# Nanobody mutations against a Mesosutterella YbeD family protein

The target is a YbeD family protein from an unclassified Mesosutterella, possibly a single domain of it.

Target sequence: MKEENQRRQVLVFPCPFTIKVVGIKRESLFDEINSCVLELCPEYSPEKTARRLSARGRYESFSVVVQAQSREHLDHLYAKLVKIEGVKFVL

Starting nanobody, numbered sequentially along the chain: EVQLVESGGGLVQAGGSLRLFCAASGFTLSDYAMAWLRQAPGKRREWVALINKLGYISYADSVKDRFTISRDNAKNTVSLQMNSLKPEDTAIYFCARFDGDTVDLWGQGTQVTVSS

Predicted complex (target, then binder):
Amino acid sequence: MKEENQRRQVLVFPCPFTIKVVGIKRESLFDEINSCVLELCPEYSPEKTARRLSARGRYESFSVVVQAQSREHLDHLYAKLVKIEGVKFVL
Amino acid sequence: EVQLVESGGGLVQAGGSLRLFCAASGFTLSDYAMAWLRQAPGKRREWVALINKLGYISYADSVKDRFTISRDNAKNTVSLQMNSLKPEDTAIYFCARFDGDTVDLWGQGTQVTVSS
């Protein structure tokens, strides 16, 4: 366990939390991210998600804001998001 | 001053293993998302593996199941275990720290050469 105290941030749930999803730019990626997040976060607002293209336009990042309910909730969100085709990293 | 220093690179036969280390100084590594990237001769720098500040991990498809990123908070290091190495893994490997979704600190890089 020497690691829970190895400096993971202490989160007090529920809390607003921003998850950054970075993937290959493709037409349906945003819709797939939104569908994934809505399954776990029914009050999620896709219109609040900021989108940014990389300098060369090959990747797109999405700053997804959710109301995180627990560490288990975040675990589930990250696990599903990282599996979306075209997603490279989830920050 | 803040810096990242990579080590552990070298020459290895195809099928072999190598472990890279990245030591951070001047900041607490677990407060940031950290990544390994690589650049092969004549190619663009590409993402290899990332661990975010909560401990969630992402891998490039080309290295999934062969490479393992891990973080040692007590030593303030991040490492990359590379197994089943292939000649196409030959590259300079860089450790990187993220500020938001962009890299704001790079290491000097360490060369990995995989011979057939």

All structures and binding effects described here are computed, not measured.

## 1. S58W

Binder S58, in CDR2, rests against target F89 and hydrogen bonds to the backbone of V90. Tryptophan here is predicted to weaken binding severely. The mutant has no reliable docked structure, probably because an indole cannot fit where a small hydroxyl meets the target strand.

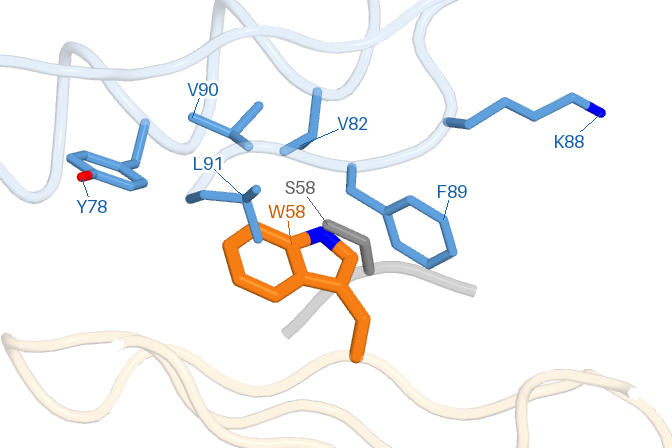
S58W near target F89, V90 and L91, with the old side chain gray, the new one orange and target residues blue. Only one of the repeated predictions is pictured each time, with dashes for its possible hydrogen bonds; the text goes by what most predictions agree on, which may be fewer bonds.

## 2. Y56Q

In CDR2, Y56 lies on a target helix, packing against L74, D75 and Y78 and hydrogen bonding to R71 and D75. The glutamine mutant is expected to reduce affinity sharply, and its placement is uncertain. An amide can form hydrogen bonds but presumably cannot replace the ring's broad packing surface.

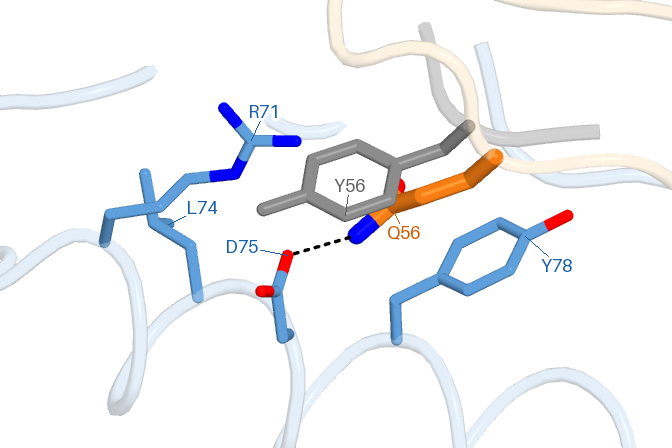
Y56Q with target R71, L74, D75 and Y78.

## 3. D101G

The CDR3 residue D101 hydrogen bonds to target S61. With glycine, the nanobody is predicted to bind far more weakly. No dependable pose emerges, suggesting that the carboxylate helps anchor CDR3, although added loop flexibility may also matter.

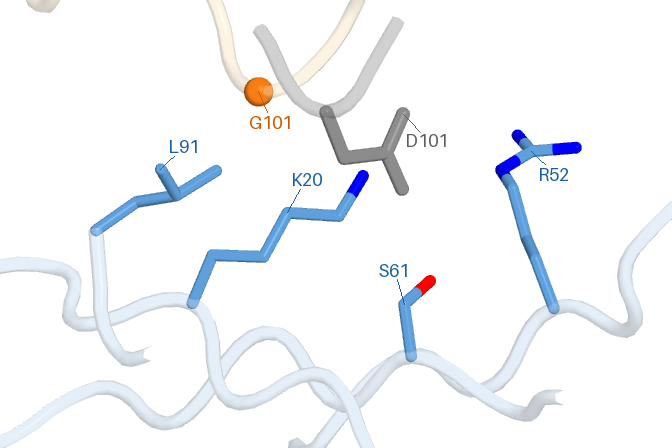
D101G with target K20, R52 and S61.

## 4. F98L

Binder F98, also in CDR3, has no consistent target contact. Leucine is predicted to strengthen binding, and this mutant replaces the starting design as the incumbent, the best design so far. L98 grazes target F89 and L91, while binder L54 gains packing on target Q9. A smaller hydrophobe may let the loops settle better, but such light contacts do not fully explain the gain.

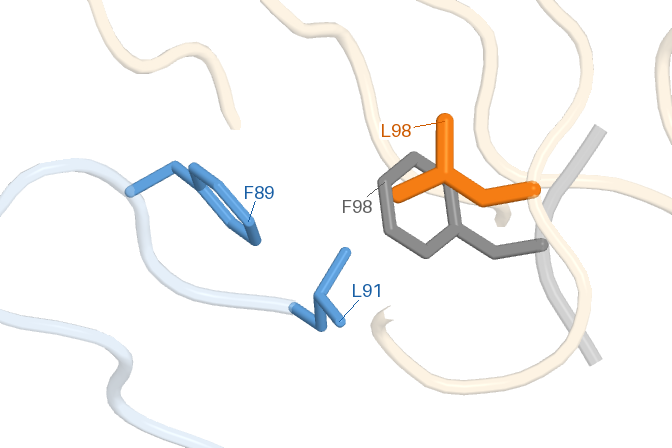
F98L with target F89 and L91.

## 5. G55F

G55 in CDR2 makes no lasting contact with the target. Phenylalanine leaves predicted affinity about the same, and the incumbent stands. The ring packs on target Q6 and R7, near the N-terminus, where added contact apparently counts for little.

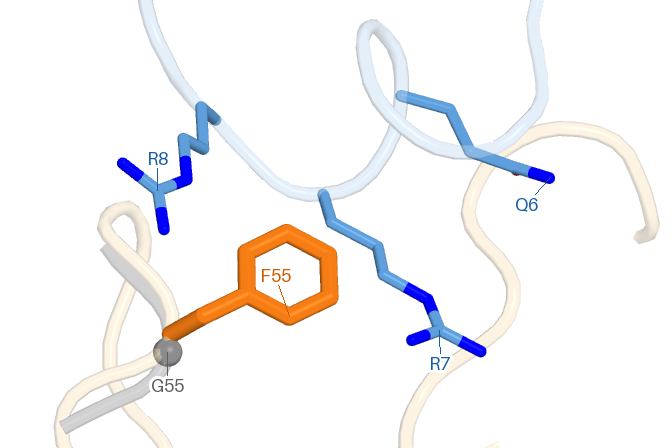
G55F with target Q6, R7 and R8.

## 6. G55D

The same noncontacting glycine becomes aspartate. No appreciable change in binding is predicted, so G55 stays. The carboxylate finds no steady partner, and tolerance of both a ring and an acid suggests an exposed position.

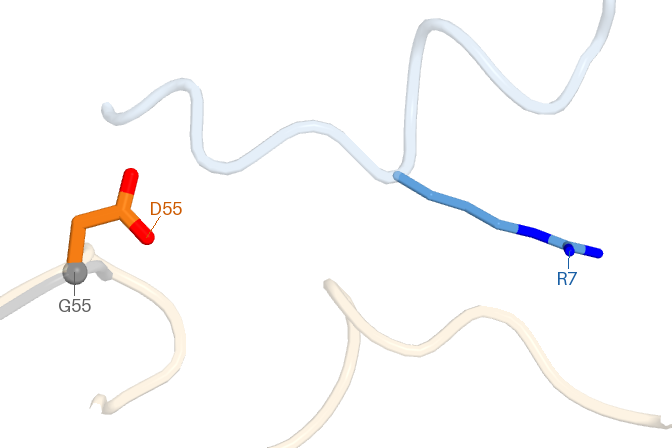
G55D with target R7.

## 7. Y56W

Tryptophan replaces the binder tyrosine that packs on target L74, D75 and Y78 and hydrogen bonds to D75. This is predicted to destabilize the complex greatly. W56 keeps L74, Y78 and a bond to D75, and reaches target I19, V90 and L91, but the nanobody shifts. Binder I57 gains a backbone hydrogen bond to Y78, while S58 loses its bond to V90 and L54 its packing on Q9. The larger ring seems to fit only by displacing its neighbors.

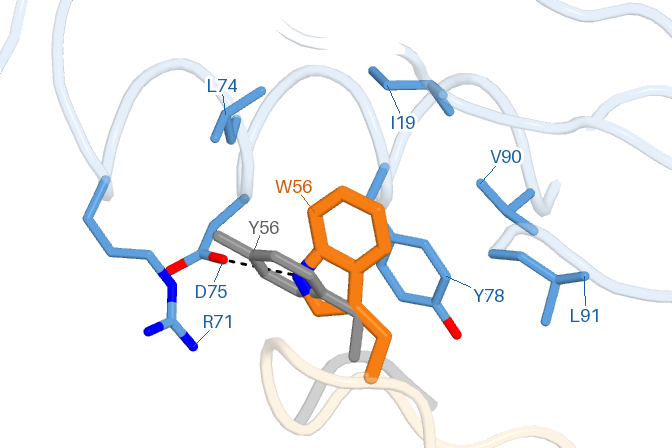
Y56W with target I19, L74, D75, Y78, V90 and L91.

## 8. L50V

Binder L50, in CDR2, covers target F89 and L91. Valine is expected to leave affinity essentially unchanged and is not carried forward. V50 retains only F89, while binder N52 regains a hydrogen bond to target Y78 seen in the starting design. A shorter hydrophobe appears sufficient, perhaps helped by that bond.

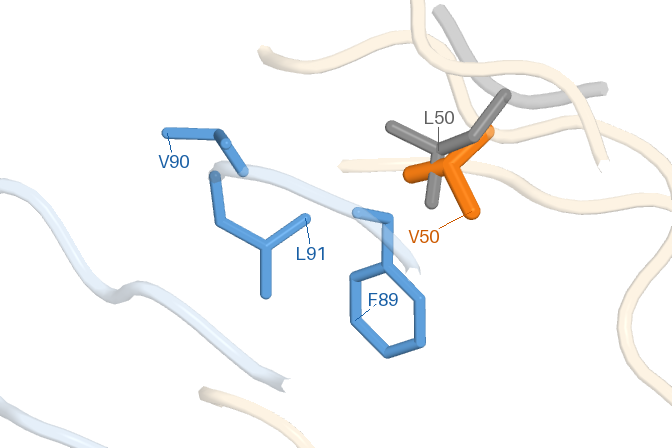
L50V with target F89, V90 and L91.

## 9. K53T/L54D/D101Q

In CDR2, K53 brushes target R7 and Q9, while L54 packs on Q9 and F17 and makes a backbone hydrogen bond to R71. Binder D101 now packs on target K20, forms a salt bridge with R52 and bonds to S61. The triple mutant is predicted to bind much more weakly and cannot be placed with confidence. Both an acid beside F17 and the lost charge at 101 are plausible causes, but their effects cannot be separated.

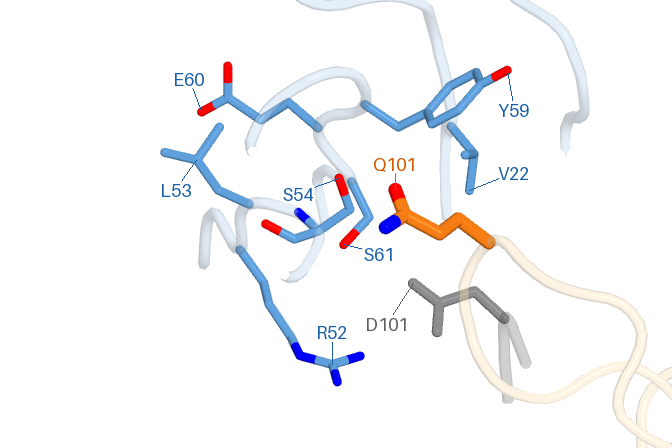
D101Q with target V22, R52, Y59 and S61.

## 10. L50G

Glycine removes the binder side chain lying over target F89 and L91. A steep reduction in affinity is expected. No credible pose remains, probably because glycine, unlike valine, leaves this hydrophobic patch uncovered.

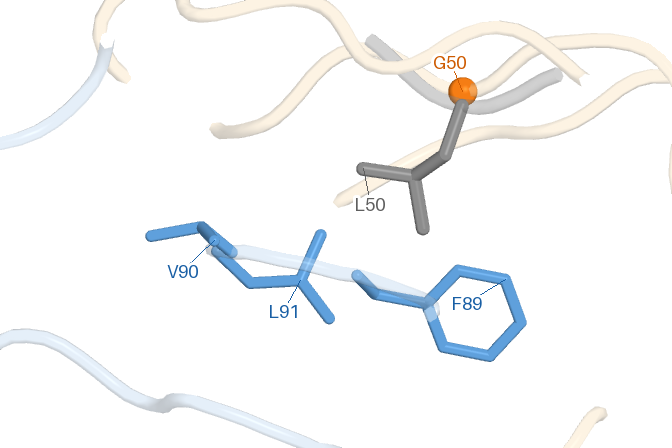
L50G with target F89, V90 and L91.

## 11. Y56G

This mutation strips away the binder ring that meets target L74, D75 and Y78, along with its hydroxyl. Binding is predicted to weaken drastically. The docking is unresolved, consistent with the tyrosine being a main anchor on the helix.

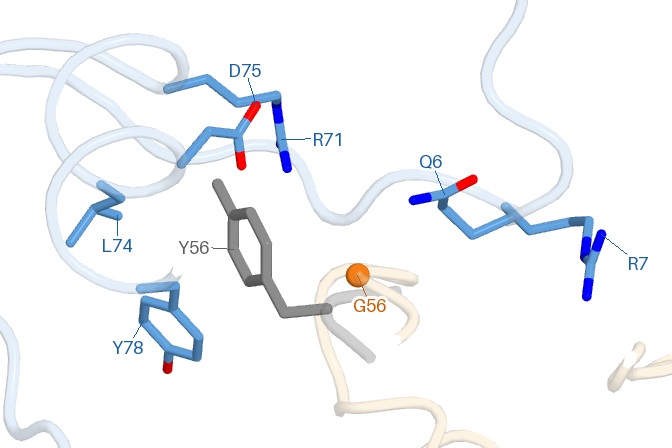
Y56G with target R71, L74, D75 and Y78.

## 12. N52Y

In the incumbent, N52 of CDR2 sits against target L91. Tyrosine is predicted to destabilize the complex substantially. The mutant has no well-defined binding mode, and the ring likely crowds the space between target L91 and Y78.

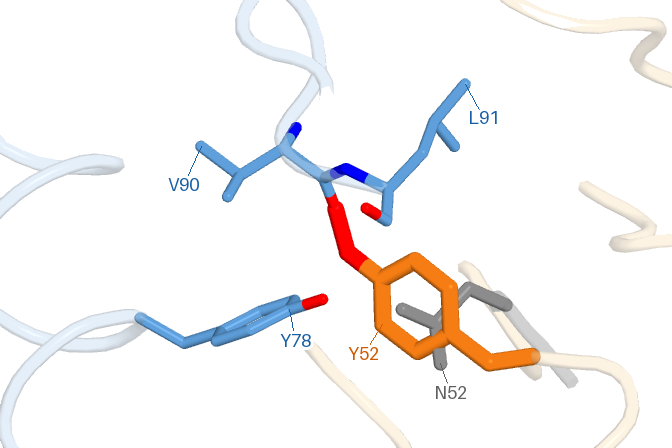
N52Y with target Y78, V90 and L91.

## 13. L50M/G55S/G100H

Binder L50 packs on target F89 and L91, G55 has no regular partner, and G100 in CDR3 just reaches L91. Together these mutations are expected to reduce affinity greatly. M50 keeps both contacts, S55 skims target R8, and H100 lightly meets K20 and L91. These contacts do not explain the loss, and no one mutation can be blamed.

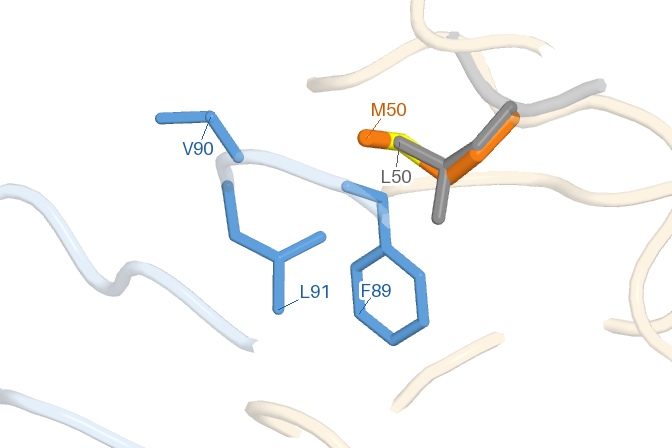
L50M with target F89, V90 and L91.

## 14. D101E

Glutamate lengthens the binder acid that engages target K20, R52 and S61. The mutant is predicted to bind about as tightly as the incumbent, which is retained. E101 keeps the S61 hydrogen bond and forms its salt bridge with K20 instead of R52. Charge seems to matter more here than exact reach.

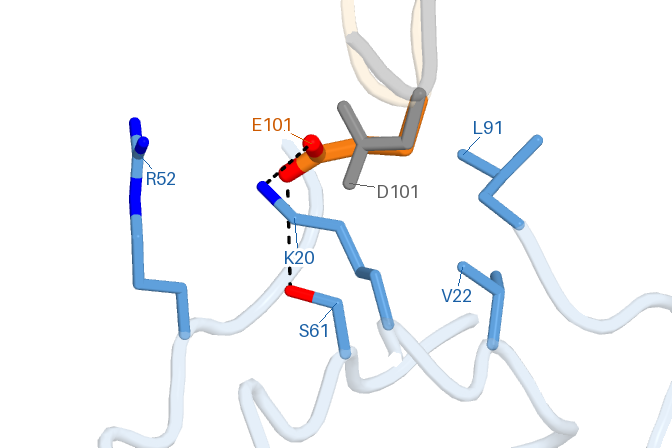
D101E with target K20, R52 and S61.

## 15. L54Q

Binder L54 contacts target Q9 and F17, and its backbone bonds to R71. Glutamine is predicted to weaken binding considerably. Q54 still lies on F17, but the Q9 packing and R71 bond disappear. Leucine's nonpolar shape probably suits the aromatic ring and holds the loop in position.

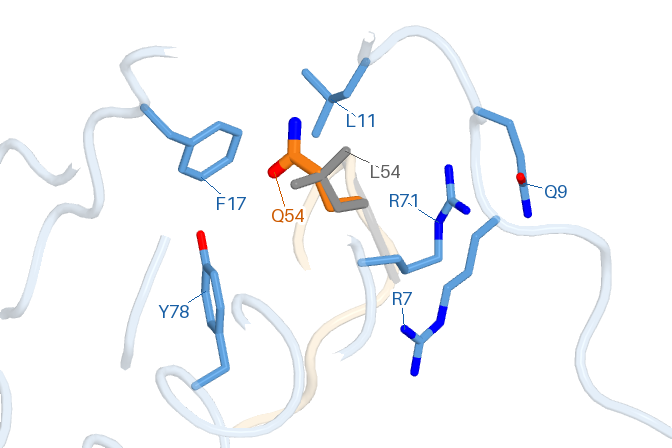
L54Q with target Q9, F17 and R71.

## 16. G100D

Binder G100 has only a glancing contact with target L91. Aspartate is expected to enhance affinity, and the mutant, which also carries F98L, becomes the incumbent. D100 forms a salt bridge with target K20. The gain likely comes from placing a second acid by this basic patch, where glycine offered no side chain.

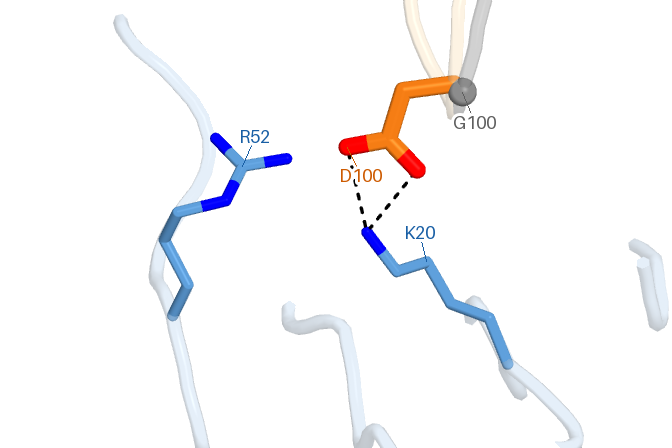
G100D with target K20 and R52.

## 17. K53E/I57L/T102E

K53 in CDR2 and T102 in CDR3 have no steady partners in the incumbent, and I57 only brushes target V82. The combination is predicted to stabilize the complex, so all three mutations are carried forward. Neither glutamate makes a consistent contact and L57 stays marginal, though binder D100 now also packs on K20. A more negative binder may suit the target's nearby basic residues, but no single mutation can be credited.

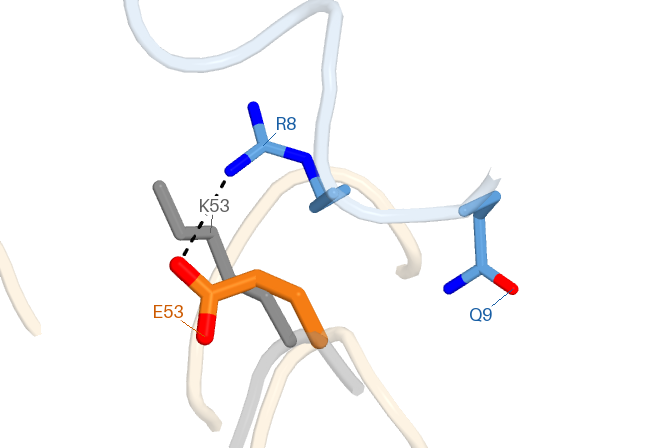
K53E with target R8 and Q9.

## 18. Y56K

Binder Y56 packs on target L74, D75 and Y78 and hydrogen bonds to R71 and D75. With lysine, the nanobody is predicted to bind far more weakly, and no trustworthy pose is found. Lysine could in principle pair with D75, but it lacks the flat ring and brings positive charge near R71. Like glutamine, glycine and tryptophan, it apparently cannot reproduce tyrosine's fit.

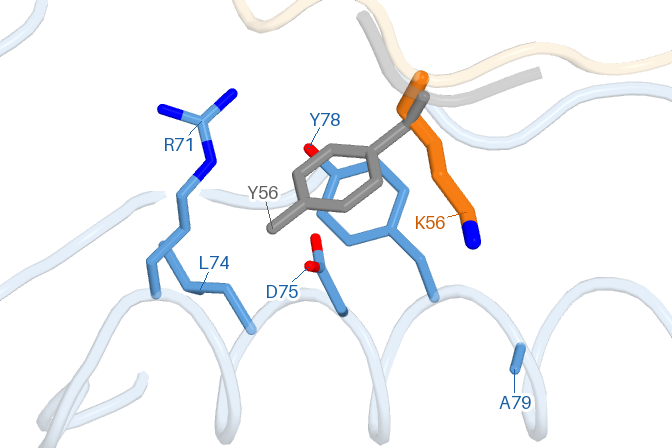
Y56K with target R71, L74, D75 and Y78.

## 19. N52R/E53W/L98W

Binder N52 and L98 both pack on target L91, while E53 has no stable contact. A large reduction in affinity is expected from the three mutations, and the incumbent remains. The mutant's position on the target is uncertain. Crowding around L91 would agree with the N52Y result, though the individual effects are unknown.

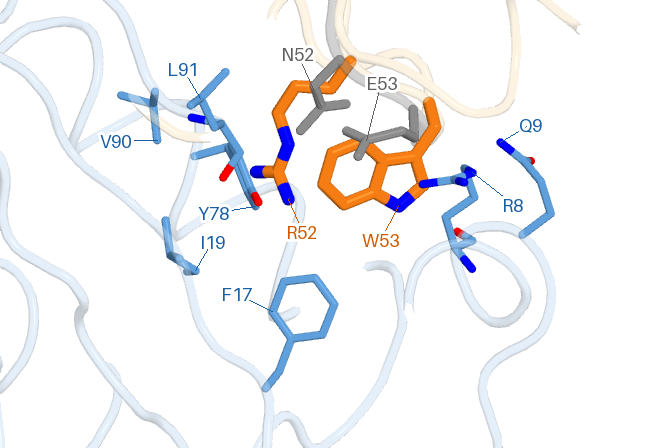
N52R and E53W, laid onto the earlier design's pose, with target R8, Q9, F17, Y78 and L91.

## The resulting design

The best design is mutant 17, carrying K53E/I57L/F98L/G100D/T102E. It is predicted to bind much more tightly than the starting nanobody, with a confidently modelled interface.

Final sequence: EVQLVESGGGLVQAGGSLRLFCAASGFTLSDYAMAWLRQAPGKRREWVALINELGYLSYADSVKDRFTISRDNAKNTVSLQMNSLKPEDTAIYFCARLDDDEVDLWGQGTQVTVSS

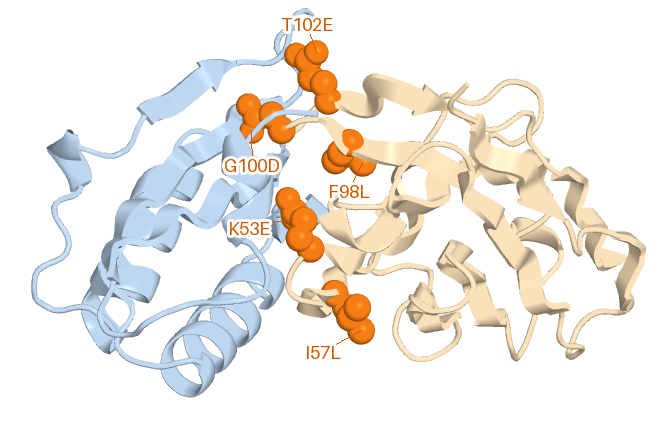
The final complex, with the target pale blue, the binder pale orange and side chains that differ from the start as orange spheres.

## What the predictions favor

The predictions favor preserving the CDR2 core: tyrosine at binder position 56 against the target's R71–Y78 helix, leucine at 54 on F17, and serine at 58 bonded to the V90 backbone. Target F89 and L91 call for moderately sized hydrophobes, with leucine or valine at binder position 50 and leucine at 98, alongside framework W47 and a compact N52.

Around target K20, the predictions favor acids: aspartate at binder position 100 and aspartate or glutamate at 101. Binder D31 in CDR1 also forms a salt bridge with target R8, whereas framework R44 faces the like charges of target R56 and R58; neither position is tested by mutation.

Binder position 55 tolerates variety without predicted benefit. The changes to avoid are bulky residues at 52 and 58, glycine at 50 or 101, polar replacements for L54, and substitutions for Y56, where every alternative tried is predicted to weaken binding severely.